# Reading a nanobody interface on dihydroneopterin aldolase, one mutant at a time

The target is dihydroneopterin aldolase from Lecanorineae, possibly one domain of it, and the binder is a nanobody.

Target sequence: MPMDTISLRNFHMTAVIGPDAWNRPGKSQPILLTLKLLIDTTSAGTSDEIAHTFSYGQMCNDTTLLSDGHFRSIDELTTNLVGIALAKNWPGESLQISCVAPKALLRVEGGLGRDITLRKQWIESQTTRQQIWGWERHAWLVKKLKVACIIGVNPHERLEKQQVTINLEVVGAQGKDEEDGKEQNGEGKAPWATLVSRVCSVVERSEFQTLEALATLIARTCLEDFPIPQITVSTEKPSALTFVEGAGVEITRDRSFLNH

Starting nanobody sequence: QVQLQESGGGLVQAGGSLRLSCAASGSTSDFDNMGWYRQAPGKEREFVATITSSGFANYADSVKGRFTISRDNAKNTVYLQMNSLKPEDTAVYYCAVTLETYGDTRYFTAYWGQGTQVTVSS

Modelled complex:
Amino acid sequence: MPMDTISLRNFHMTAVIGPDAWNRPGKSQPILLTLKLLIDTTSAGTSDEIAHTFSYGQMCNDTTLLSDGHFRSIDELTTNLVGIALAKNWPGESLQISCVAPKALLRVEGGLGRDITLRKQWIESQTTRQQIWGWERHAWLVKKLKVACIIGVNPHERLEKQQVTINLEVVGAQGKDEEDGKEQNGEGKAPWATLVSRVCSVVERSEFQTLEALATLIARTCLEDFPIPQITVSTEKPSALTFVEGAGVEITRDRSFLNH
Amino acid sequence: QVQLQESGGGLVQAGGSLRLSCAASGSTSDFDNMGWYRQAPGKEREFVATITSSGFANYADSVKGRFTISRDNAKNTVYLQMNSLKPEDTAVYYCAVTLETYGDTRYFTAYWGQGTQVTVSS
């Protein structure tokens, strides 16, 4: 079903979201928010209250309430945004949030990302029917981690390190399992800095001929060493091919992979 | 069912103080965010302050330095201490809380109080 979209792309703000890339507490850092609100144009039951009085200007004003805020993590920041959206009765059928902290992690050129998709749903209790915003999907992203290693089959590639670009996406568990993971992983970016350091360590020492083998090592390392239910690993090296800037592989693995 | 009971509103002279309270009941889980919003006649509802379960507070610029939000997690109660009140603070003040629930899917709900009138005379 086609739907209208109201969006803010790369809303720039600053906030404290836990320790910075140098592990210093209380430091404000840049935050980029992209918000997409999907509005159903067939709104016969709610049209006067929703559709045409809410705008991206209102969304922007409400989002500004987070500016210069102090949060323990990106997760706390995004939870506060959802709280504001609920309290302000934002319209629409779905809210997509992309929160990027571009300076959160050393060696990660694109920063640490948090993607959340919420969908409006109805639940029924014993006495009432209530509208909620349910989590449809959520993920953490490590964007453009840069690591030098030996990679490739060609003789010249065996002699000199190449800078590999690594993207990681960790899709979170749903429902009860996510609450368990939240309890175990309550600190903001400290677990991600540790994960990045571990990945750098294993990649720097690797000498694989193929990007698939490298991506597989990264996926196994993350799944074995961290409480991650599933990970998508993208690896790309500079291409010697005349027609491309880089060559890459993307794989997705879950914990069942560890039994093989 | 979550229920919110607001108290502490009333009439006060400019420069005076009021303390609002909002007790939340009917949930077996701790609330994530608790906060205050206000609406003056003929104006849109405006954010005043929120406080997270870990105690981190955020304020609208118009109230920074004058208002203090706090919460008592054992009582599921949020407070707004309003000092140095001005006539432009006159509004109905609404308590809002959010609850994050984990079931077959994770979801958020918000609950609102009925509002309490605060009137600041010049």
């Amino acid at each position: 079903m086609p739907m209208d979209t109201i969006s803010l792309r790369n809303f720039h703000m600053t906030a404290v979201i836990g320790p910075d890339a140098w592990n210093r507490p209380g430091k404000s850092q840049p935050i980029l928010l992209t918000l997409k609100l999907l509005i159903d144009t067939t709104s016969a039951g709610t049209s006067d209250e929703i559709a045409h009085t809410f705008s991206y200007g209102q969304m922007c004003n409400d989002t500004t309430l987070l500016s210069d805020g102090h949060f323990r993590s990106i997760d706390e920041l995004t939870t506060n945004l959802v709280g504001i959206a609920l309290a302000k009765n934002w319209p629409g059928e779905s809210l997509q949030i992309s929160c990027v902290a571009p300076k959160a992690l050393l060696r990660v050129e694109g920063g640490l990302g948090r993607d959340i998709t919420l969908r409006k749903q109805w639940i029924e209790s014993q006495t009432t029917r209530q509208q909620i915003w349910g989590w449809e999907r959520h993920a953490w992203l490590v964007k453009k981690l840069k690591v030098a290693c030996i990679i490739g089959v060609n003789p010249h590639e065996r002699l000199e390190k190449q800078q590999v670009t690594i993207n990681l996406e960790v899709v979170g568990a749903q429902g009860k399992d996510e609450e368990d993971g939240k309890e175990q992983n309550g600190e903001g970016k400290a677990p991600w800095a540790t994960l990045v350091s571990r990945v750098c360590s294993v990649v720097e020492r690797s000498e694989f001929q193929t990007l698939e083998a490298l991506a597989t090592l990264i996926a196994r390392t993350c799944l074995e060493d961290f409480p991650i239910p599933q990970i998508t690993v993208s690896t790309e090296k500079p291409s010697a091919l005349t027609f491309v800037e880089g060559a890459g592989v993307e794989i997705t693995r879950d914990r069942s992979f560890l039994n093989h | 069912q979550v229920q919110l009971q607001e108290s502490g509103g009333g009439l006060v002279q400019a420069g005076g103080s009021l303390r609002l309270s909002c007790a939340a009941s009917g949930s077996t889980s701790d609330f994530d965010n608790m906060g205050w919003y206000r609406q003056a006649p003929g104006k849109e509802r405006e954010f005043v302050a929120t406080i997270t379960s870990s105690g981190f507070a955020n304020y609208a610029d118009s109230v920074k330095g004058r208002f203090t939000i706090s919460r008592d997690n054992a009582k599921n109660t949020v407070y707004l201490q309003m000092n140095s009140l001005k006539p432009e603070d006159t509004a109905v003040y609404y308590c809002a809380v959010t609850l994050e629930t984990y079931g077959d899917t994770r979801y958020f709900t918000a609950y609102w109080g009925q509002g309490t009138q605060v009137t600041v005379s010049s």

Everything below is computed, not measured: a structure prediction model supplies both the poses and the verdicts, and no assay has tested any of them. Residues are numbered sequentially along each chain as shown.

## Y102Q, Y107F and T109S

Do Y102Q, Y107F and T109S, made together in CDR3 of the starting design, confer improved recognition of the target? No, predicted recognition worsens, and the starting design remains the running best.

In the starting design, the binder's Y102 rests against the target's G175, E178 and E179. Y107 sits against I123 and I132, and T109 covers Q130 and I132. The model can't place this mutant with confidence, so there are no trustworthy new contacts to compare. One plausible loss is the aromatic ring at 102, which glutamine lacks, but the three substitutions can't be separated here.

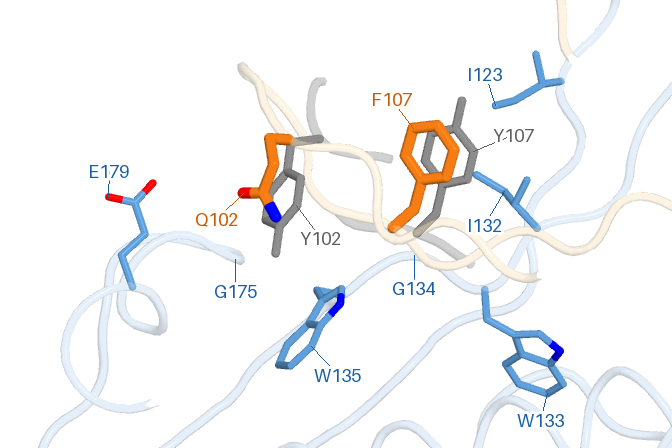
Binder substitutions Y102Q and Y107F near target residues I123, I132, G175 and E179, with old side chains in gray, new ones in orange and target residues in blue. Dashes in these pictures mark polar contacts in a single prediction; the text goes by what most predictions agree on, which may be fewer bonds.

## Y111F

Is the Y111F mutant predicted to strengthen or weaken binding to the target? Neither; predicted binding stays about the same, and the running best is unchanged.

Y111 lies late in CDR3, where its side chain rests against the target's Q130. F111 does the same. The substitution removes only a hydroxyl, and since the contact survives without it, that hydroxyl probably contributes little.

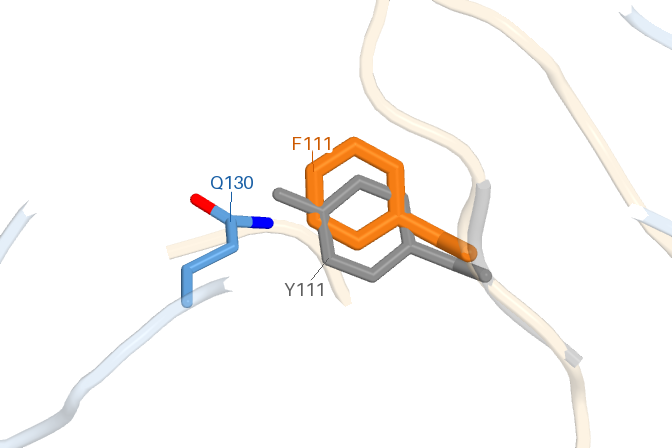
Binder substitution Y111F beside target residue Q130.

## T50S

In which direction does T50S shift affinity for the target? Neither; affinity is predicted to stay about where it was, so T50 is kept.

This CDR2 residue makes only slight contact with the target's N80. In the mutant, S50 forms a hydrogen bond to N80, yet the prediction doesn't move. Serine and threonine are both small and carry a hydroxyl, so the change in chemistry is modest. It is also a reminder that one more hydrogen bond in a model need not mean a better design.

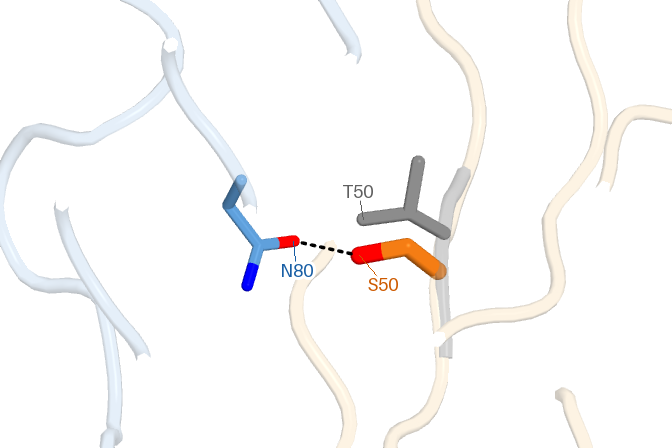
Binder substitution T50S beside target residue N80.

## T98R, Y107W and A110G

What is the likely consequence of T98R, Y107W and A110G for target engagement? Probably much weaker engagement, according to the model, and none of the three is carried forward.

All three lie in CDR3 of the running best, which is still the starting design. T98 only grazes the target's G83, Y107 sits against I123 and I132, and A110 touches L86. The mutant has no reliably predicted pose, so what replaces these contacts is unknown. Size may be part of the problem, because R98 and W107 are both bulkier than the residues they replace, but the combined result doesn't say which substitution does the damage.

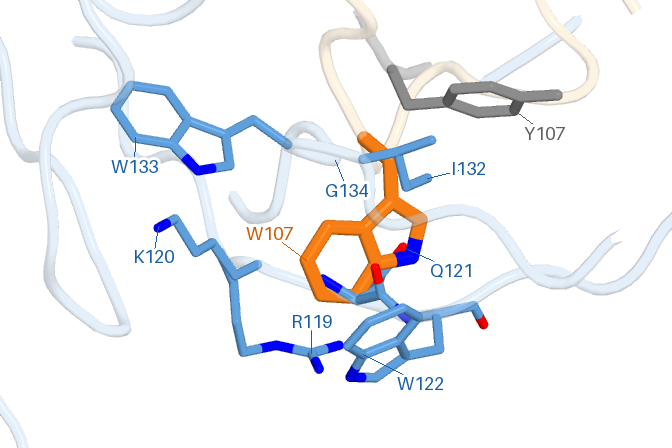
Binder substitution Y107W, laid onto the earlier design's pose, near target residues Q121, I132, W133 and G134.

## F31I, T52I and S54V

Would F31I, T52I and S54V together compromise the binder's hold on the target? Yes, the hold is predicted to weaken, and the running best stays as it was.

F31, in CDR1, has no steady contact with the target. The two CDR2 residues do more: T52 hydrogen-bonds to the target's E76 and rests against it, while S54 hydrogen-bonds to both R72 and E76. The mutant's pose is too uncertain to show what becomes of them. The isoleucine side chain at 52 can't form a hydrogen bond with E76, which may explain some of the drop, though the blame can't be assigned to one substitution.

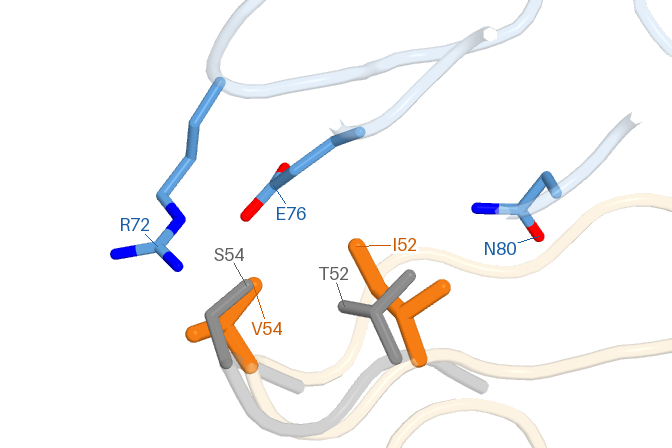
Binder substitutions T52I and S54V near target residues R72, E76 and N80.

## T52S, R106P and Y107F

Do T52S, R106P and Y107F confer improved recognition? No, recognition is predicted to worsen, and the starting design is still the running best.

T52 bonds to the target's E76 from CDR2, and Y107 covers I123 and I132 from CDR3. R106, also in CDR3, is the busiest of the three. It forms a salt bridge with E178, rests against W135 and shares a backbone-to-backbone hydrogen bond with W135, all despite the like charge of R114 nearby. Again the model offers no dependable pose for the mutant. Proline carries no charge to pair with E178, a likely cost, but the other two substitutions may contribute.

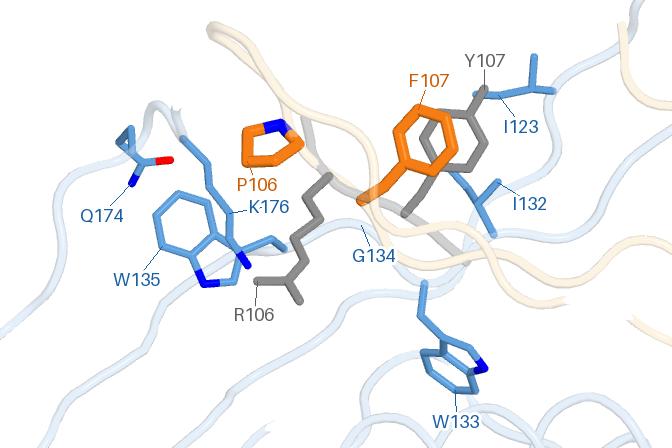
Binder substitutions R106P and Y107F near target residues I123, I132, W133 and W135.

## T105R and F108L

Is the T105R and F108L mutant predicted to strengthen or weaken binding? It is predicted to strengthen it, and by a large margin. Both substitutions are carried forward in a new running best.

Both positions are in CDR3. T105 only brushes the target's Q121, W135 and G175, whereas R105 rests against E136 and hydrogen-bonds to its backbone and to Q174. F108 sits against T79, V82 and L86. L108 keeps V82, picks up W135 and retains the backbone-to-backbone hydrogen bond with W133. Elsewhere, the binder's R106 gains a hydrogen bond to T79. Arginine's longer, charged side chain plausibly gives position 105 its new reach, but the gain belongs to the pair, as neither substitution is tested alone.

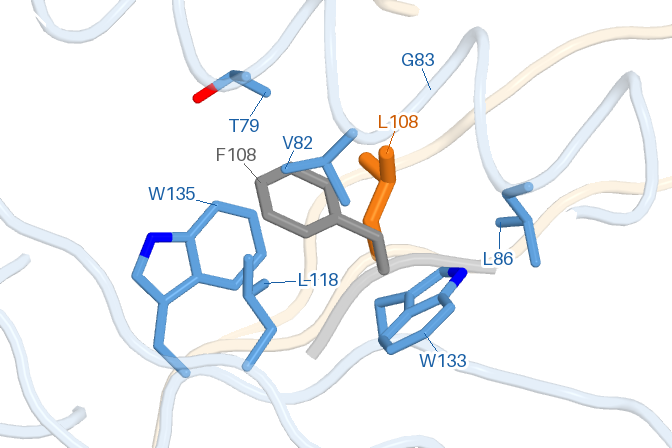
Binder substitution F108L near target residues T79, V82, L86, W133 and W135.

## A110V

In which direction does A110V, added to the new running best, shift affinity? Upward; affinity is predicted to rise, and V110 is carried forward.

The CDR3 residue A110 rests against the target's L86, and V110 touches the same residue. The list of contacts therefore doesn't explain the gain by itself. A reasonable inference is that valine, being larger, offers L86 more nonpolar surface.

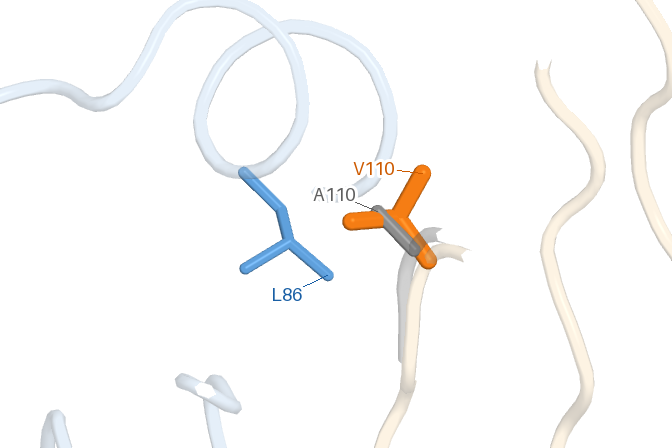
Binder substitution A110V beside target residue L86.

## D32V, N58F and Y107F

What is the likely consequence of D32V, N58F and Y107F for target engagement? Probably stronger engagement, in the model's view, and all three join the running best.

In CDR1, D32 hardly meets the target's T79, while V32 sits against both T79 and N80. In CDR2, N58 only grazes L65, while F58 covers L65, L66, G69 and F71. In CDR3, F107 keeps Y107's contacts with I123 and I132. Around them, S53 gains a hydrogen bond to E76, E100 gains one to W135, and T98 settles against G83. Y102 gives up G175, E178 and E179.

The large nonpolar ring at 58 suits its mostly nonpolar surroundings and may drive much of the gain, though the three substitutions are scored only as a set.

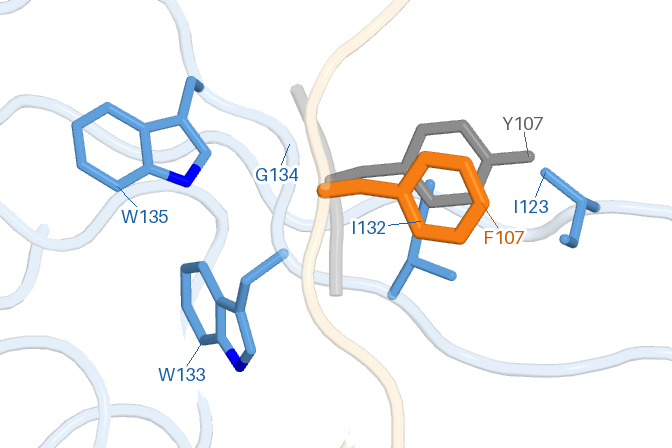
Binder substitution Y107F near target residues I123, I132, W133 and W135.

## Y102W

Would Y102W compromise the binder's hold on the target? Yes, the prediction is a much weaker hold, and Y102 stays.

In the running best, this CDR3 tyrosine rests against the target's K182. W102 sits against K176 instead, and the nearby hydrogen bond from the binder's E100 to W135 disappears. This is a lone substitution, so the drop is its own. Tryptophan is aromatic too, which suggests that a ring alone isn't enough here and that its extra bulk may be unwelcome.

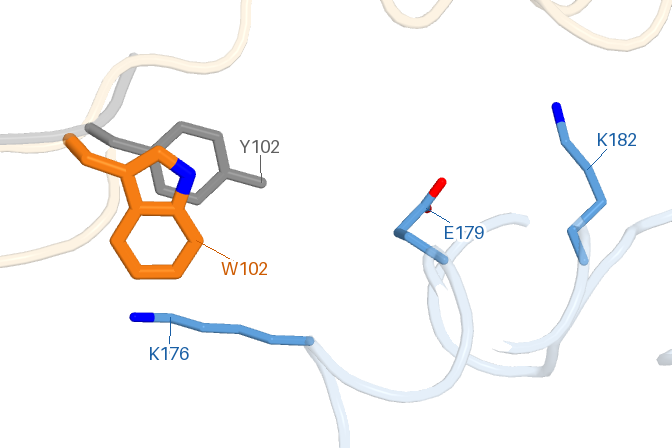
Binder substitution Y102W near target residues K176, E179 and K182.

## S54V and Y102R

Do S54V and Y102R, made together, confer improved recognition? No, predicted recognition worsens, and the running best keeps S54 and Y102.

S54, in CDR2, rests against the target's R72 and hydrogen-bonds to E76 through both side chain and backbone. V54 only skims H70 and E76. In CDR3, R102 leaves K182 and forms a salt bridge with D75, and the binder's R106 gains one with D75 as well. The E100 hydrogen bond to W135 is lost. Arginine and K182 carry like charges, which may help explain the lost contact. Two new salt bridges evidently don't rescue the prediction.

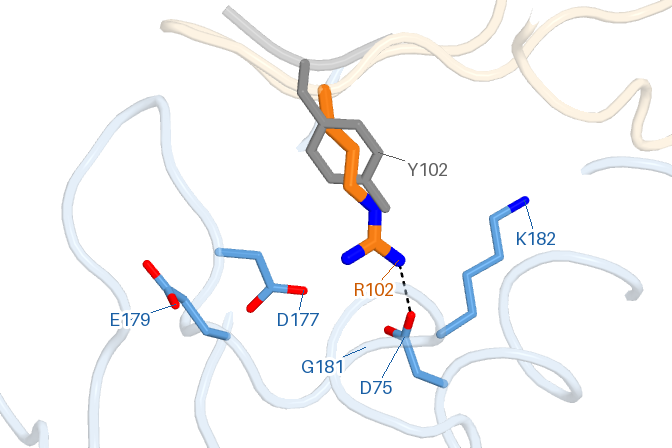
Binder substitution Y102R near target residues D75, E179 and K182.

## T52Y and T109L

Is the T52Y and T109L mutant predicted to strengthen or weaken binding? It is predicted to weaken it, so neither substitution is kept.

T52 now makes only light contact with the target's E76 and N80, and Y52 moves onto F71. In CDR3, T109 hydrogen-bonds to Q130 and to the backbone of Q131 while resting against I132. L109 keeps only I132. The binder's S53 also loses its hydrogen bond to E76. Leucine's side chain can't make the hydrogen bonds that threonine makes, a likely part of the cost, but T52Y may share the blame.

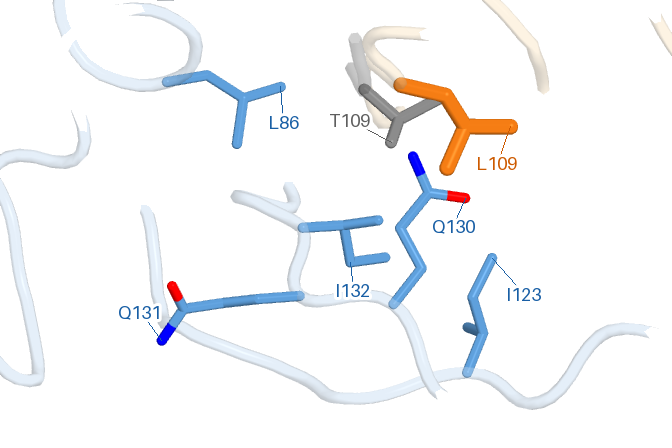
Binder substitution T109L near target residues L86, Q130, Q131 and I132.

## T98Q and R106I

In which direction do T98Q and R106I shift affinity? Sharply downward, by the model's estimate, and the running best stands.

Both are CDR3 positions. T98 sits against the target's G83, while Q98 only grazes L86. R106 rests against W135 and makes backbone hydrogen bonds to W135 and E178, whereas I106 barely meets G134 and W135. The whole pose shifts, and the binder's Y37 comes away from A87. Isoleucine does remove the like charge near R114, but any relief is outweighed. The pair can't be untangled.

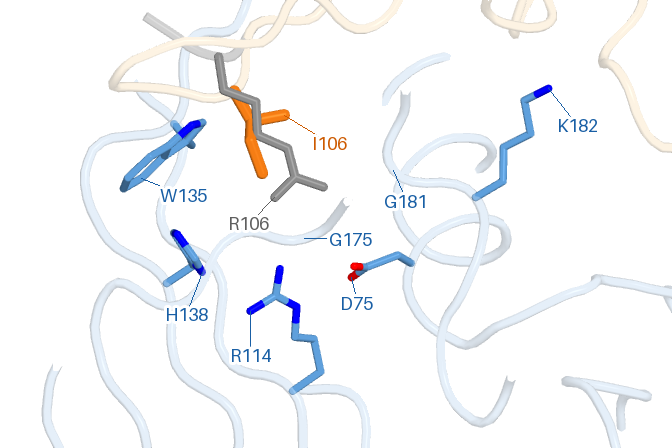
Binder substitution R106I near target residues D75, R114, W135 and H138.

## S54V

What is the likely consequence of S54V alone for target engagement? Probably no change in engagement, and the running best keeps S54.

V54 trades the contact with R72 and the hydrogen bonds to E76 for contacts with F71, E76 and N80, plus a backbone hydrogen bond to N80. The pose shifts around it, so gains and losses may roughly cancel. The result also clarifies the earlier pairing with Y102R: since S54V is neutral alone, Y102R is the likelier cause of that decline.

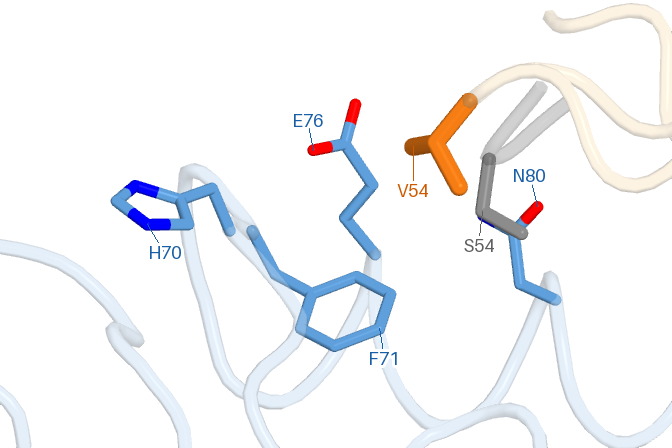
Binder substitution S54V near target residues H70, F71, E76 and N80, with the old binder laid onto the new pose.

## The final design

The overall best is the design carrying D32V, N58F, T105R, Y107F, F108L and A110V. It is predicted to be far better than the starting design.

Final nanobody sequence: QVQLQESGGGLVQAGGSLRLSCAASGSTSDFVNMGWYRQAPGKEREFVATITSSGFAFYADSVKGRFTISRDNAKNTVYLQMNSLKPEDTAVYYCAVTLETYGDRRFLTVYWGQGTQVTVSS

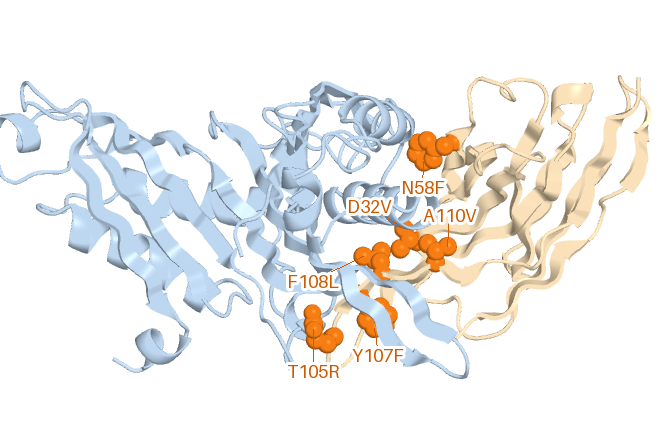
The whole final complex, with the target in pale blue, the binder in pale orange and the side chains that differ from the start as orange spheres.

## What this target wants from a binder

The predictions favor a nonpolar CDR3 core. F107 sits against the target's I123 and I132, L108 against T79, V82 and W135, and V110 against L86. V110 has the clearest support, as it was tested alone. F107 and L108 arrived in successful groups, and Y107F also appeared in two unsuccessful ones, so it is compatible with a good design rather than a proven gain.

In CDR2, a large aromatic at 58 looks well suited to L65, L66, G69 and F71, with V32 a plausible helper from CDR1. R105 came in with a large gain, but it shows no clear contact in the final model, so its role remains open.

Some positions are best left alone. Tyrosine is favored at 102: tryptophan fails there by itself, and arginine probably does too. Every group that changed T52, T98, R106 or T109 did worse, which favors keeping a small polar residue at the three threonines and arginine at 106, though none of these was tested alone. By contrast, T50S, S54V and Y111F are predicted to be neutral, so those positions tolerate modest change.

The broader lesson is to add nonpolar surface where the target is nonpolar, preserve the polar contacts around it, and not to count on a new salt bridge or hydrogen bond to improve a design.